# Mutating a minibinder along a strand edge of GMP reductase

The surface that this binder covered on GMP reductase, an enzyme from Enterobacteriaceae, combined the edge of a β-strand, the face of a neighbouring helix and several loops. The binder was a miniprotein of 74 residues.

Target sequence: MPIIAANMDTVGTFSMASALASFDILTAVHKHYSVEEWQAFINNSSADVLKHVMVSTGTSDADFEKTKQILDLNPALNFVCIDVANGYSEHFVQFVAKAREAWPTKTICAGNVVDW

Starting binder: MTRDQKVLLVAEKERQEIYKENKEKYGDDYPLSDLGNLAILLGPDGEVGPDSIRFINSDDEEIKKRIFKKIKEL

Folding the sequences together gives this model.
């Protein structure tokens, strides 16, 4: 079964995703790459690598629009990872519905509380 | 609520209940990291399988089965 690598700024990188895909490990790629960097990554990656990456997003309107631009680059990108810092706020719960409406056939990965 | 939302809320409620039970049972010896980051993989229409429930810091199959059982009751 797939294991998820963390989406921290220094861990969930394109290099990590490329290295781990052959082990059937999903990587939640951090949200700080530009759309241009995503396009370059997609152009230089095998379909197997692209099947193992998750696009991480926060819950703002800007985050949503950026995520949409990234996912539109290639339909092989099947995973959206919604980053949750402090439990399930109403805003987070509504964002999940928005994401599902936008991407009805994709897999949505949603986290909740980080360690207390 | 959509099925995605129902699944996430049920899973979180059960995770909080497990934490409460373990804290009461084990007190200060209970490692909080065992229930740290919970991730759920929601397929189309909110579909969840037994392998959809993930912990970054834990590999507790009993906890995963308990949460999955509550999701299946939806």
């Amino acid at each position: 079964m797939p294991i998820i690598a963390a989406n921290m700024d220094t861990v969930g990188t394109f290099s990590m995703a490329s290295a781990l895909a052959s082990f059937d490990i999903l990587t939640a790629v951090h949200k700080h790459y530009s759309v241009e960097e995503w396009q370059a990554f997609i152009n230089n990656s095998s379909a197997d690598v692209l099947k193992h990456v998750m696009v991480s997003t926060g819950t703002s309107d800007a985050d949503f629009e950026k995520t949409k631009q990234i996912l539109d680059l290639n339909p092989a990108l099947n995973f959206v990872c919604i980053d949750v810092a402090n439990g399930y706020s109403e805003h987070f719960v509504q964002f999940v519905a928005k994401a599902r409406e936008a991407w009805p056939t994709k897999t949505i990965c949603a986290g909740n509380v980080v360690d207390w | 609520m959509t099925r995605d939302q129902k699944v996430l809320l049920v899973a979180e409620k059960e995770r909080q209940e497990i934490y409460k039970e373990n804290k009461e049972k084990y007190g200060d010896d209970y490692p909080l990291s065992d229930l740290g980051n919970l991730a759920i993989l929601l397929g189309p229409d909110g579909e969840v399988g037994p392998d959809s429930i993930r912990f970054i810091n834990s590999d507790d199959e009993e906890i995963k089965k308990r949460i999955f059982k509550k999701i299946k009751e939806l």

Initially, the binder's first strand formed backbone hydrogen bonds with target Ile108 and Ala110, while its first helix lay against target Tyr88, Val93, Val96 and Arg100. Each trial mutated the best design so far, called the incumbent, and was compared with it. All structures and outcomes here were computed, and none was measured experimentally.

## Trial 1: Asp4Asn + Gln5Ala

Computed binding went down with Asp4Asn + Gln5Ala, both in the binder's first helix. Asp4 had formed a salt bridge with target Arg100, whereas neutral Asn offered only a hydrogen bond. Gln5 had rested on target Val93 and hydrogen-bonded to its backbone, but Ala hardly reached it. Binder Glu12 also lost its hydrogen bond to target Asn112. Either mutation could have been responsible.

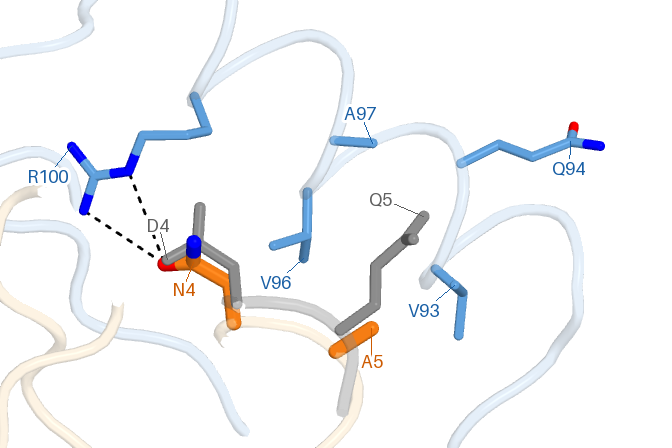
Asp4Asn + Gln5Ala near Val93 and Arg100, with old side chains in gray, new ones in orange and target residues in blue. Throughout, dashed lines are the polar contacts of just the one model drawn; the description keeps to bonds found in a majority of the models.

## Trial 2: Glu12Met + Leu41Lys

Glu12Met + Leu41Lys was predicted to impair binding severely, and no reliable complex emerged. In the binder's helix, Glu12 had contacted target Tyr88 and hydrogen-bonded to Asn112, a bond that Met is poorly equipped to make. In the strand, Leu41 had lain on target Thr107 and Cys109, where a charge may have been unwelcome.

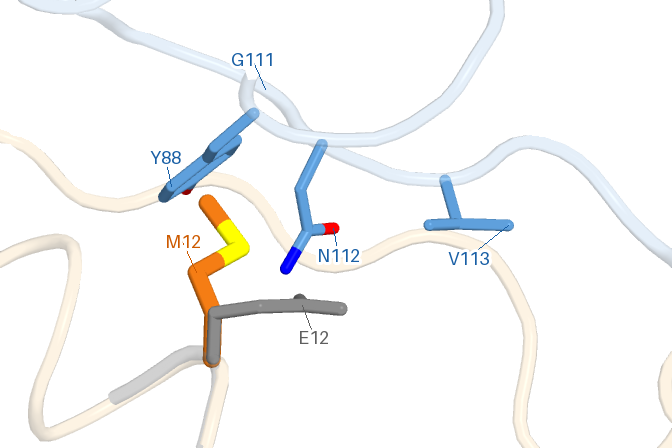
Glu12Met, overlaid on the earlier pose, beside target Tyr88 and Asn112.

## Trial 3: Leu8Glu + Gly43Arg

Predicted affinity was much lower with Leu8Glu + Gly43Arg, and the binder's placement became uncertain. Leu8 had projected from the helix into a hydrophobic patch of target Tyr88, Phe92, Val96 and Ala110, probably a costly place to bury a carboxylate. Gly43, just past the strand, had accepted a backbone hydrogen bond from target Arg100, which a nearby arginine might repel.

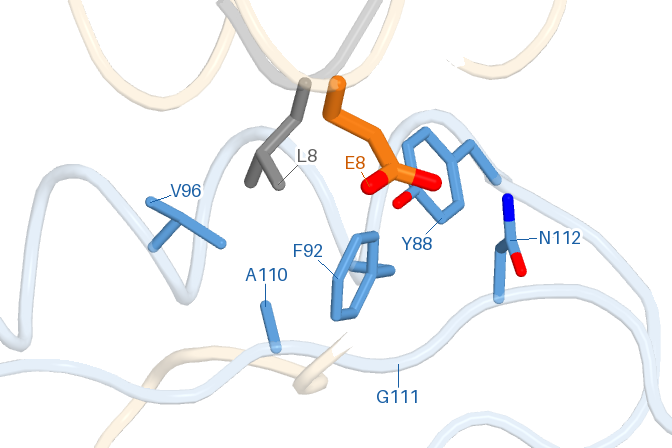
Leu8Glu, overlaid on the earlier pose, among target Tyr88, Phe92, Val96 and Ala110.

## Trial 4: Leu42Phe + Gly49Asp

The modelled interface deteriorated sharply with Leu42Phe + Gly49Asp. Yet Phe42 kept the strand's backbone bonds to target Arg100 and Ile108 and still leaned on Ile108, while loop position 49 had no consistent target contact as either Gly or Asp. Binder Gln5 gained target Ala97, and binder Arg54 left target Ile4. These small shifts did not explain so large a drop.

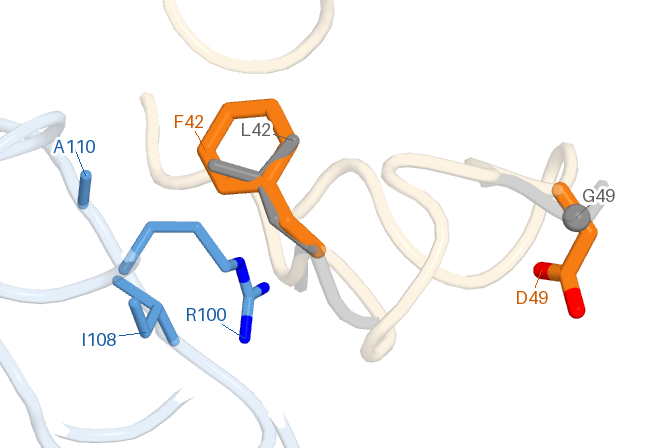
Leu42Phe + Gly49Asp, shown with target Arg100, Ile108 and Ala110.

## Trial 5: Arg15Val + Ile40Asp

With Arg15Val + Ile40Asp, computed binding fell steeply and no trustworthy binding mode remained. Helix residue Arg15 had only grazed target Asn112, Val113 and Trp116, while Ile40 had paired through its backbone with target Ala110. Asp favors β-strands much less than Ile does, so it may have unsettled that pairing.

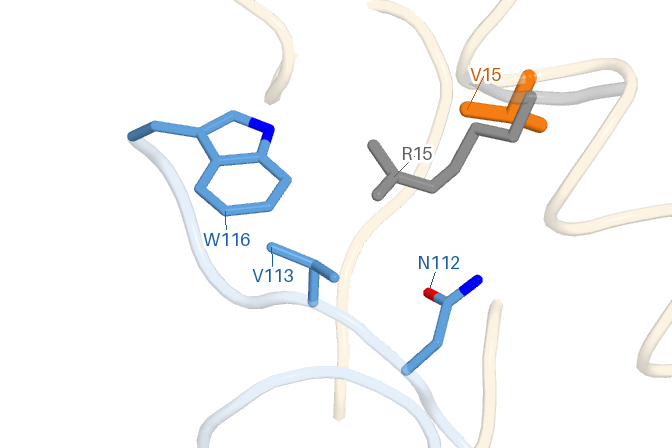
Arg15Val, overlaid on the earlier pose, near target Asn112, Val113 and Trp116.

## Trial 6: Arg15Gln + Leu38Arg

Arg15Gln + Leu38Arg was predicted to be very harmful, leaving the docking unresolved. Leu38, in the loop before the binder's strand, had shared a backbone hydrogen bond with target Asn112, and a long, charged replacement might have disturbed that loop. Because Arg15 was also replaced in the previous trial, it may have mattered more than its faint contacts suggested.

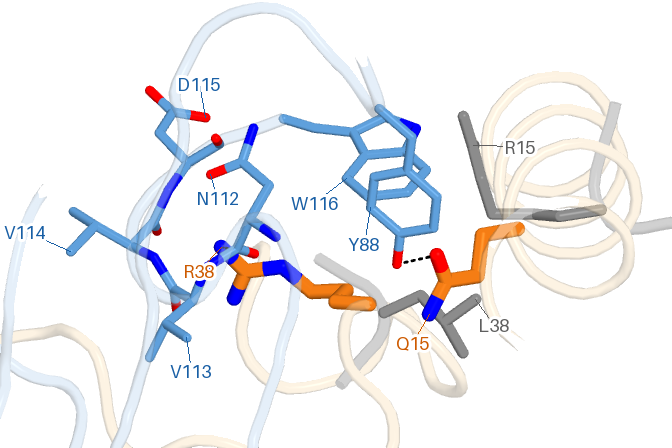
Arg15Gln + Leu38Arg near target Tyr88, Asn112 and Trp116.

## Trial 7: Asp4Asn + Leu41His

Predicted affinity dropped far below the incumbent's with Asp4Asn + Leu41His, and the model found no dependable pose. The pair removed the charge facing target Arg100 and put a polar ring where Leu had met target Thr107 and Cys109. Asn4 had still allowed a defined complex in trial 1, which cast suspicion on His41.

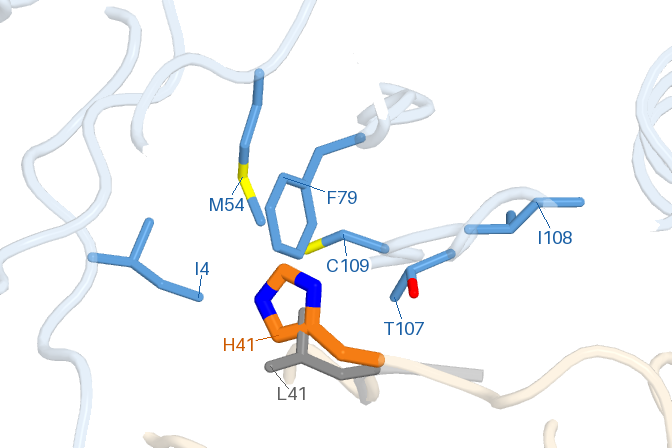
Leu41His, overlaid on the earlier pose, near target Met54, Phe79, Thr107 and Cys109.

## Trial 8: Leu8Asn + Leu32Phe

Leu8Asn + Leu32Phe sent computed binding sharply down, without a credible docked structure. Asn is shorter and more polar than Leu, and probably suited the hydrophobic patch around target Phe92 and Val96 poorly. Loop residue Leu32 had touched target Trp116, and the effect of enlarging it could not be separated out.

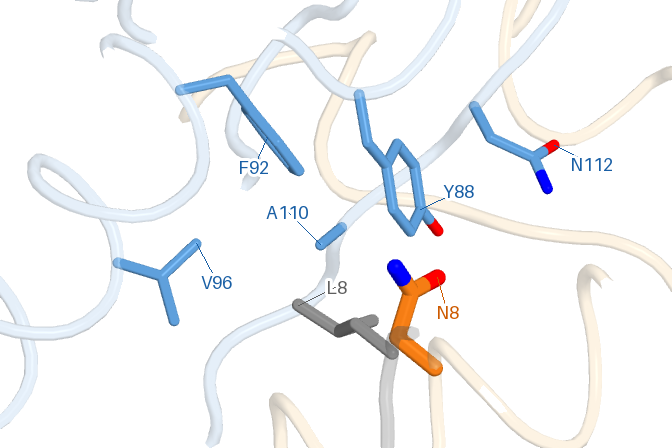
Leu8Asn, overlaid on the earlier pose, facing target Tyr88, Phe92 and Val96.

## Trial 9: Asn37Asp + Ala39Ser

Computed binding went up with Asn37Asp + Ala39Ser, and this variant became the incumbent. Both residues lay in the loop leading into the binder's strand. Asn37 had merely brushed target Val113, whereas Asp37 sat against Asn112 and hydrogen-bonded to it. Ala39 had skimmed target Cys109, Ala110 and Gly111, whereas Ser39 settled onto Gly111.

Small polar side chains plausibly suited this target loop, with its available hydrogen-bonding groups. The gain came even though binder Glu12 lost its bond to Asn112 and binder Arg54 stopped leaning on target Ile4.

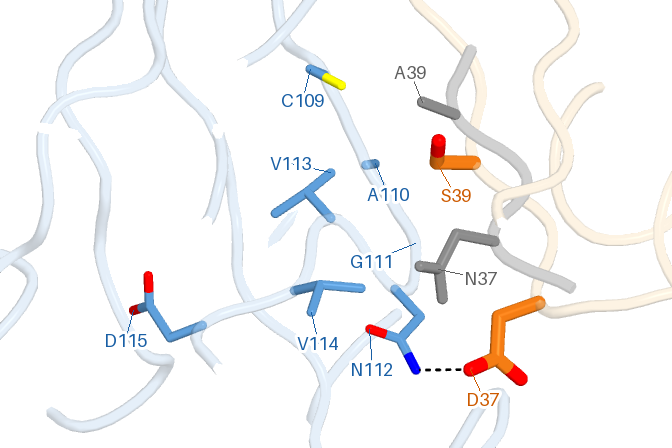
Asn37Asp + Ala39Ser alongside target Gly111, Asn112 and Val113.

## Trial 10: Leu8Lys + Ile40Phe

Leu8Lys + Ile40Phe was predicted to impair binding greatly, and the binder could not be placed with confidence. Lys introduced a charge where Leu8 had met target Tyr88, Val96 and Ala110, while Phe added bulk at the strand position paired with Ala110. Acidic, neutral polar and basic replacements for Leu8 had now all fared badly, though always with a second mutation.

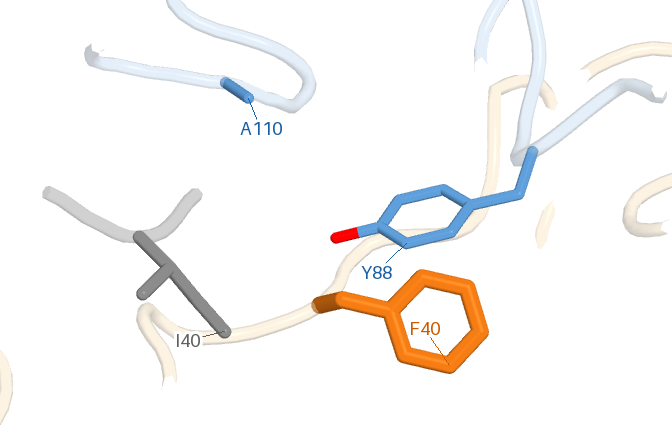
Ile40Phe, overlaid on the earlier pose, next to target Tyr88 and Ala110.

## Trial 11: Leu9Met + Arg54Ile

Leu9Met + Arg54Ile was predicted to be harmless but no advance, so the incumbent stayed. In the helix, Met9 gave up Leu's marginal contact with target Val93. In a binder loop, Arg54's hydrogen bond to the backbone of target Ile3 gave way to nonpolar contact with Ile4, and binder Asp51 gained target Pro2. These exchanges may have roughly cancelled.

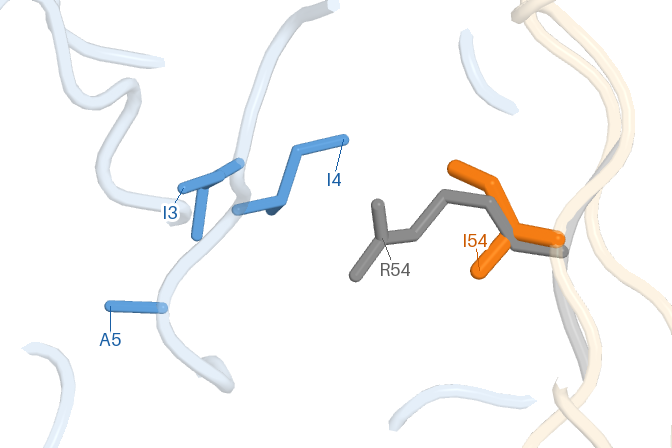
Arg54Ile beside target Ile3, Ile4 and Ala5.

## Trial 12: Asp4Ile + Leu42Ala

Predicted affinity was far lower with Asp4Ile + Leu42Ala, and no convincing complex formed in the model. Ile could not replace Asp4's salt bridge to target Arg100. Leu42 had bonded to Arg100 and Ile108 through its backbone, which Ala retains, but the smaller side chain may have given the strand less support.

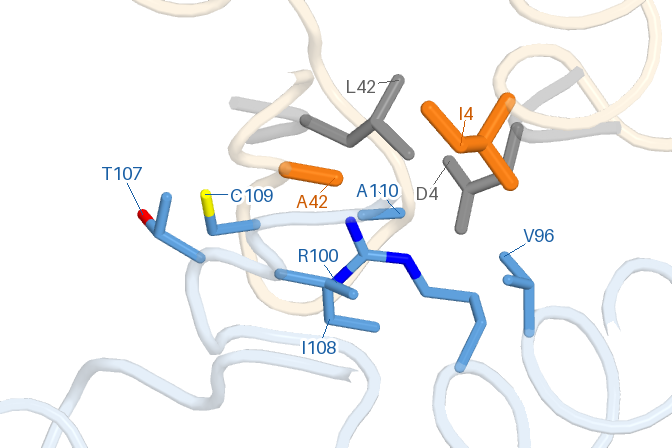
Asp4Ile + Leu42Ala, overlaid on the earlier pose, around target Arg100 and Ile108.

## Trial 13: Leu41Phe + Ile56Ser

The modelled interface improved with Leu41Phe + Ile56Ser, and both mutations were carried forward. Leu41 had contacted target Thr107 and Cys109. Phe kept these and reached Ile3, Met54 and Phe79 as well, suggesting a hydrophobic pocket with room for a ring. Loop residue Ser56 lost the contacts that Ile had made with target Asn112 and Val114. Better pocket filling was therefore the likelier source of the gain, although neither mutation was tried alone.

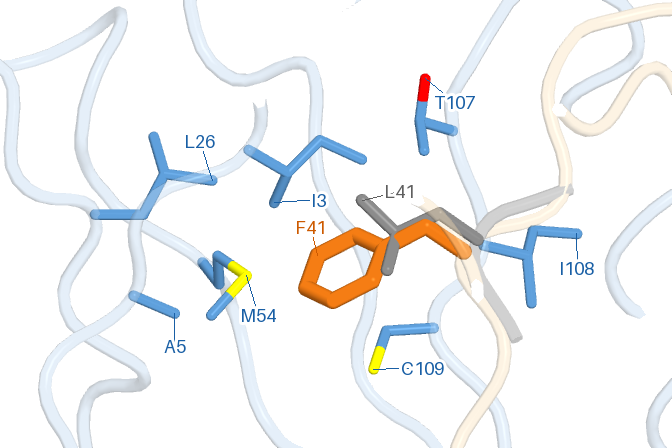
Leu41Phe among target Ile3, Met54, Thr107 and Cys109.

## Trial 14: Asp4Glu + Gly49Ile

Asp4Glu + Gly49Ile was predicted to be helpful and gave the next incumbent. Glu4 preserved the salt bridge to target Arg100 with a longer side chain, one that generally suits helices better. Ile49 lightly touched target Thr107, where Gly had made no lasting contact.

The binder's helix seemed to reseat: Leu8 and Leu9 now pressed on target Val93, and Glu12 on Gly87. In exchange, binder Gln5 and Ser39 lost hydrogen bonds to the backbones of target Val93 and Asn112, respectively, and binder Leu42 lost its packing against Ile108. The credit belonged to the pair.

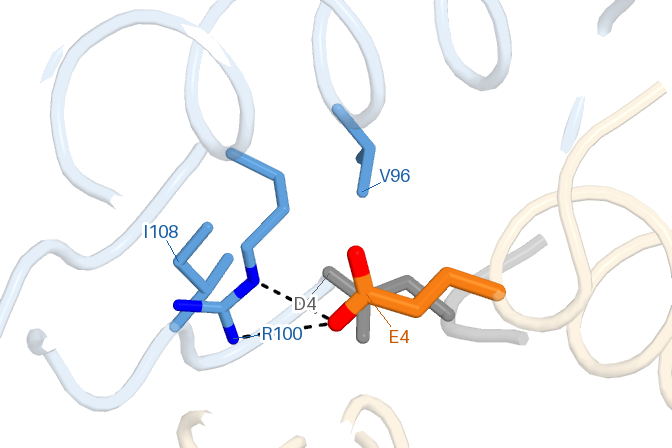
Asp4Glu near target Val96, Arg100 and Ile108.

## Trial 15: Phe41Met + Gly43Ser

Computed binding was essentially unchanged by Phe41Met + Gly43Ser, which was not kept. Met41 retained target Phe79 and Cys109 but lost Ile4, Met54 and Thr107. Ser43 preserved the backbone bond to target Arg100. Meanwhile, binder Ser39 gained hydrogen bonds to the backbone of target Gly111, Asn112 and Val113, perhaps offsetting the less completely filled pocket.

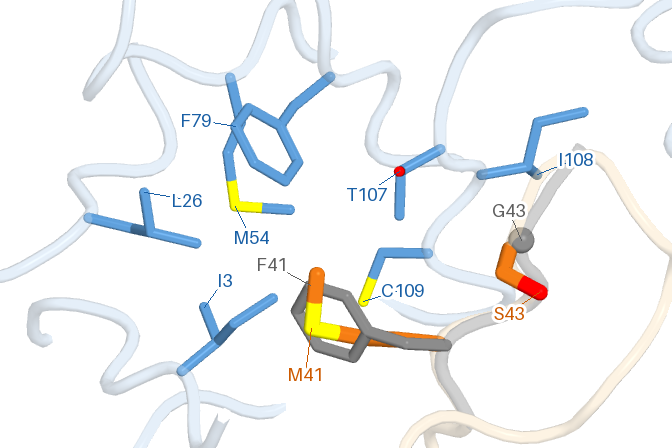
Phe41Met + Gly43Ser, shown with target Met54, Phe79, Thr107 and Cys109.

## Trial 16: Glu12Arg + Phe41Lys

Predicted affinity was lower with Glu12Arg + Phe41Lys, so the incumbent stood. Arg12 kept Glu's packing and hydrogen bond with target Tyr88 but lost Gly87. Lys41 held only Cys109 of Phe's partners and formed a salt bridge with target Asp115. Binder Arg54 also paired with Asp115 and, with Ser39, gained target Val113, while binder Leu9 left Val93. The new charge pairs apparently did not repay the lost hydrophobic contact.

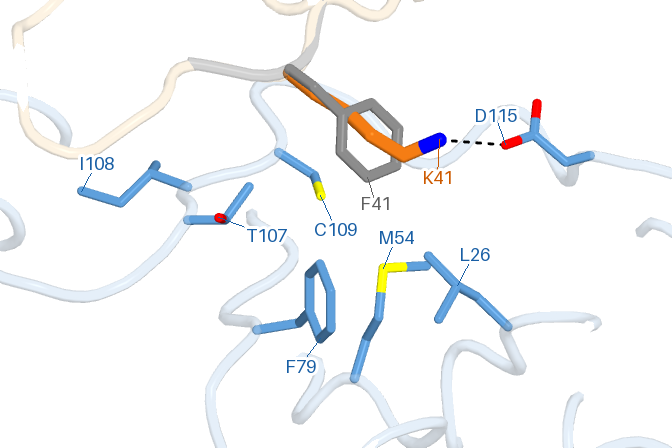
Phe41Lys with target Met54, Phe79, Cys109 and Asp115.

## What this target wants from a binder

The best design overall came from trial 14 and carried Asp4Glu + Asn37Asp + Ala39Ser + Leu41Phe + Gly49Ile + Ile56Ser. Its predicted binding was far better than the starting design's, and its interface was modelled with confidence.

Final binder: MTREQKVLLVAEKERQEIYKENKEKYGDDYPLSDLGDLSIFLGPDGEVIPDSIRFSNSDDEEIKKRIFKKIKEL

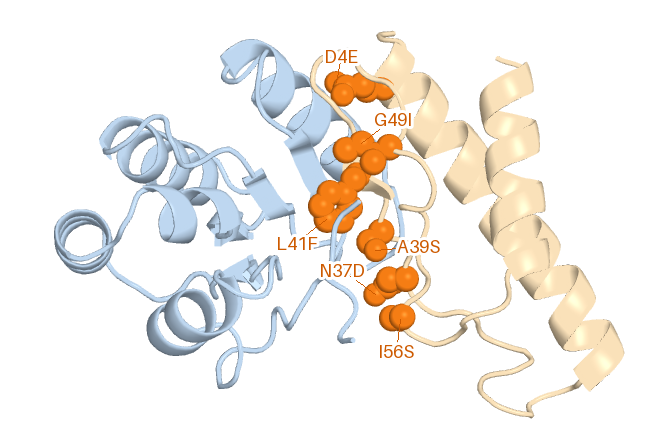
The final complex, with the target in pale blue, the binder in pale orange and side chains that differ from the start as orange spheres.

The predictions favored a binder strand that paired with target Ile108 and Ala110, with Ile40 and Leu42 retained and a hydrophobic side chain at position 41. Phe there reached widely into the pocket around target Met54, Phe79 and Cys109, and Met was tolerated alongside Ser43. Before the strand, the predictions favored Asp37 and Ser39, which ended up against target Val84 and Gly111. After it, a small Gly or Ser at position 43 kept the backbone bond to target Arg100.

On the binder's helix, they favored an acidic residue at position 4 facing Arg100, Leu8 in the patch formed by target Tyr88, Val93, Val96 and Ala110, and a hydrogen-bonding Glu12 beside Tyr88.

The changes to avoid, according to the predictions, were polar or charged residues at binder positions 8 and 41, loss of the charge at position 4, and large changes in size or polarity at positions 38, 40, 42 and 43. Replacing Arg15 also accompanied large computed losses. Since every trial changed two residues, these preferences remained inferences from pairs.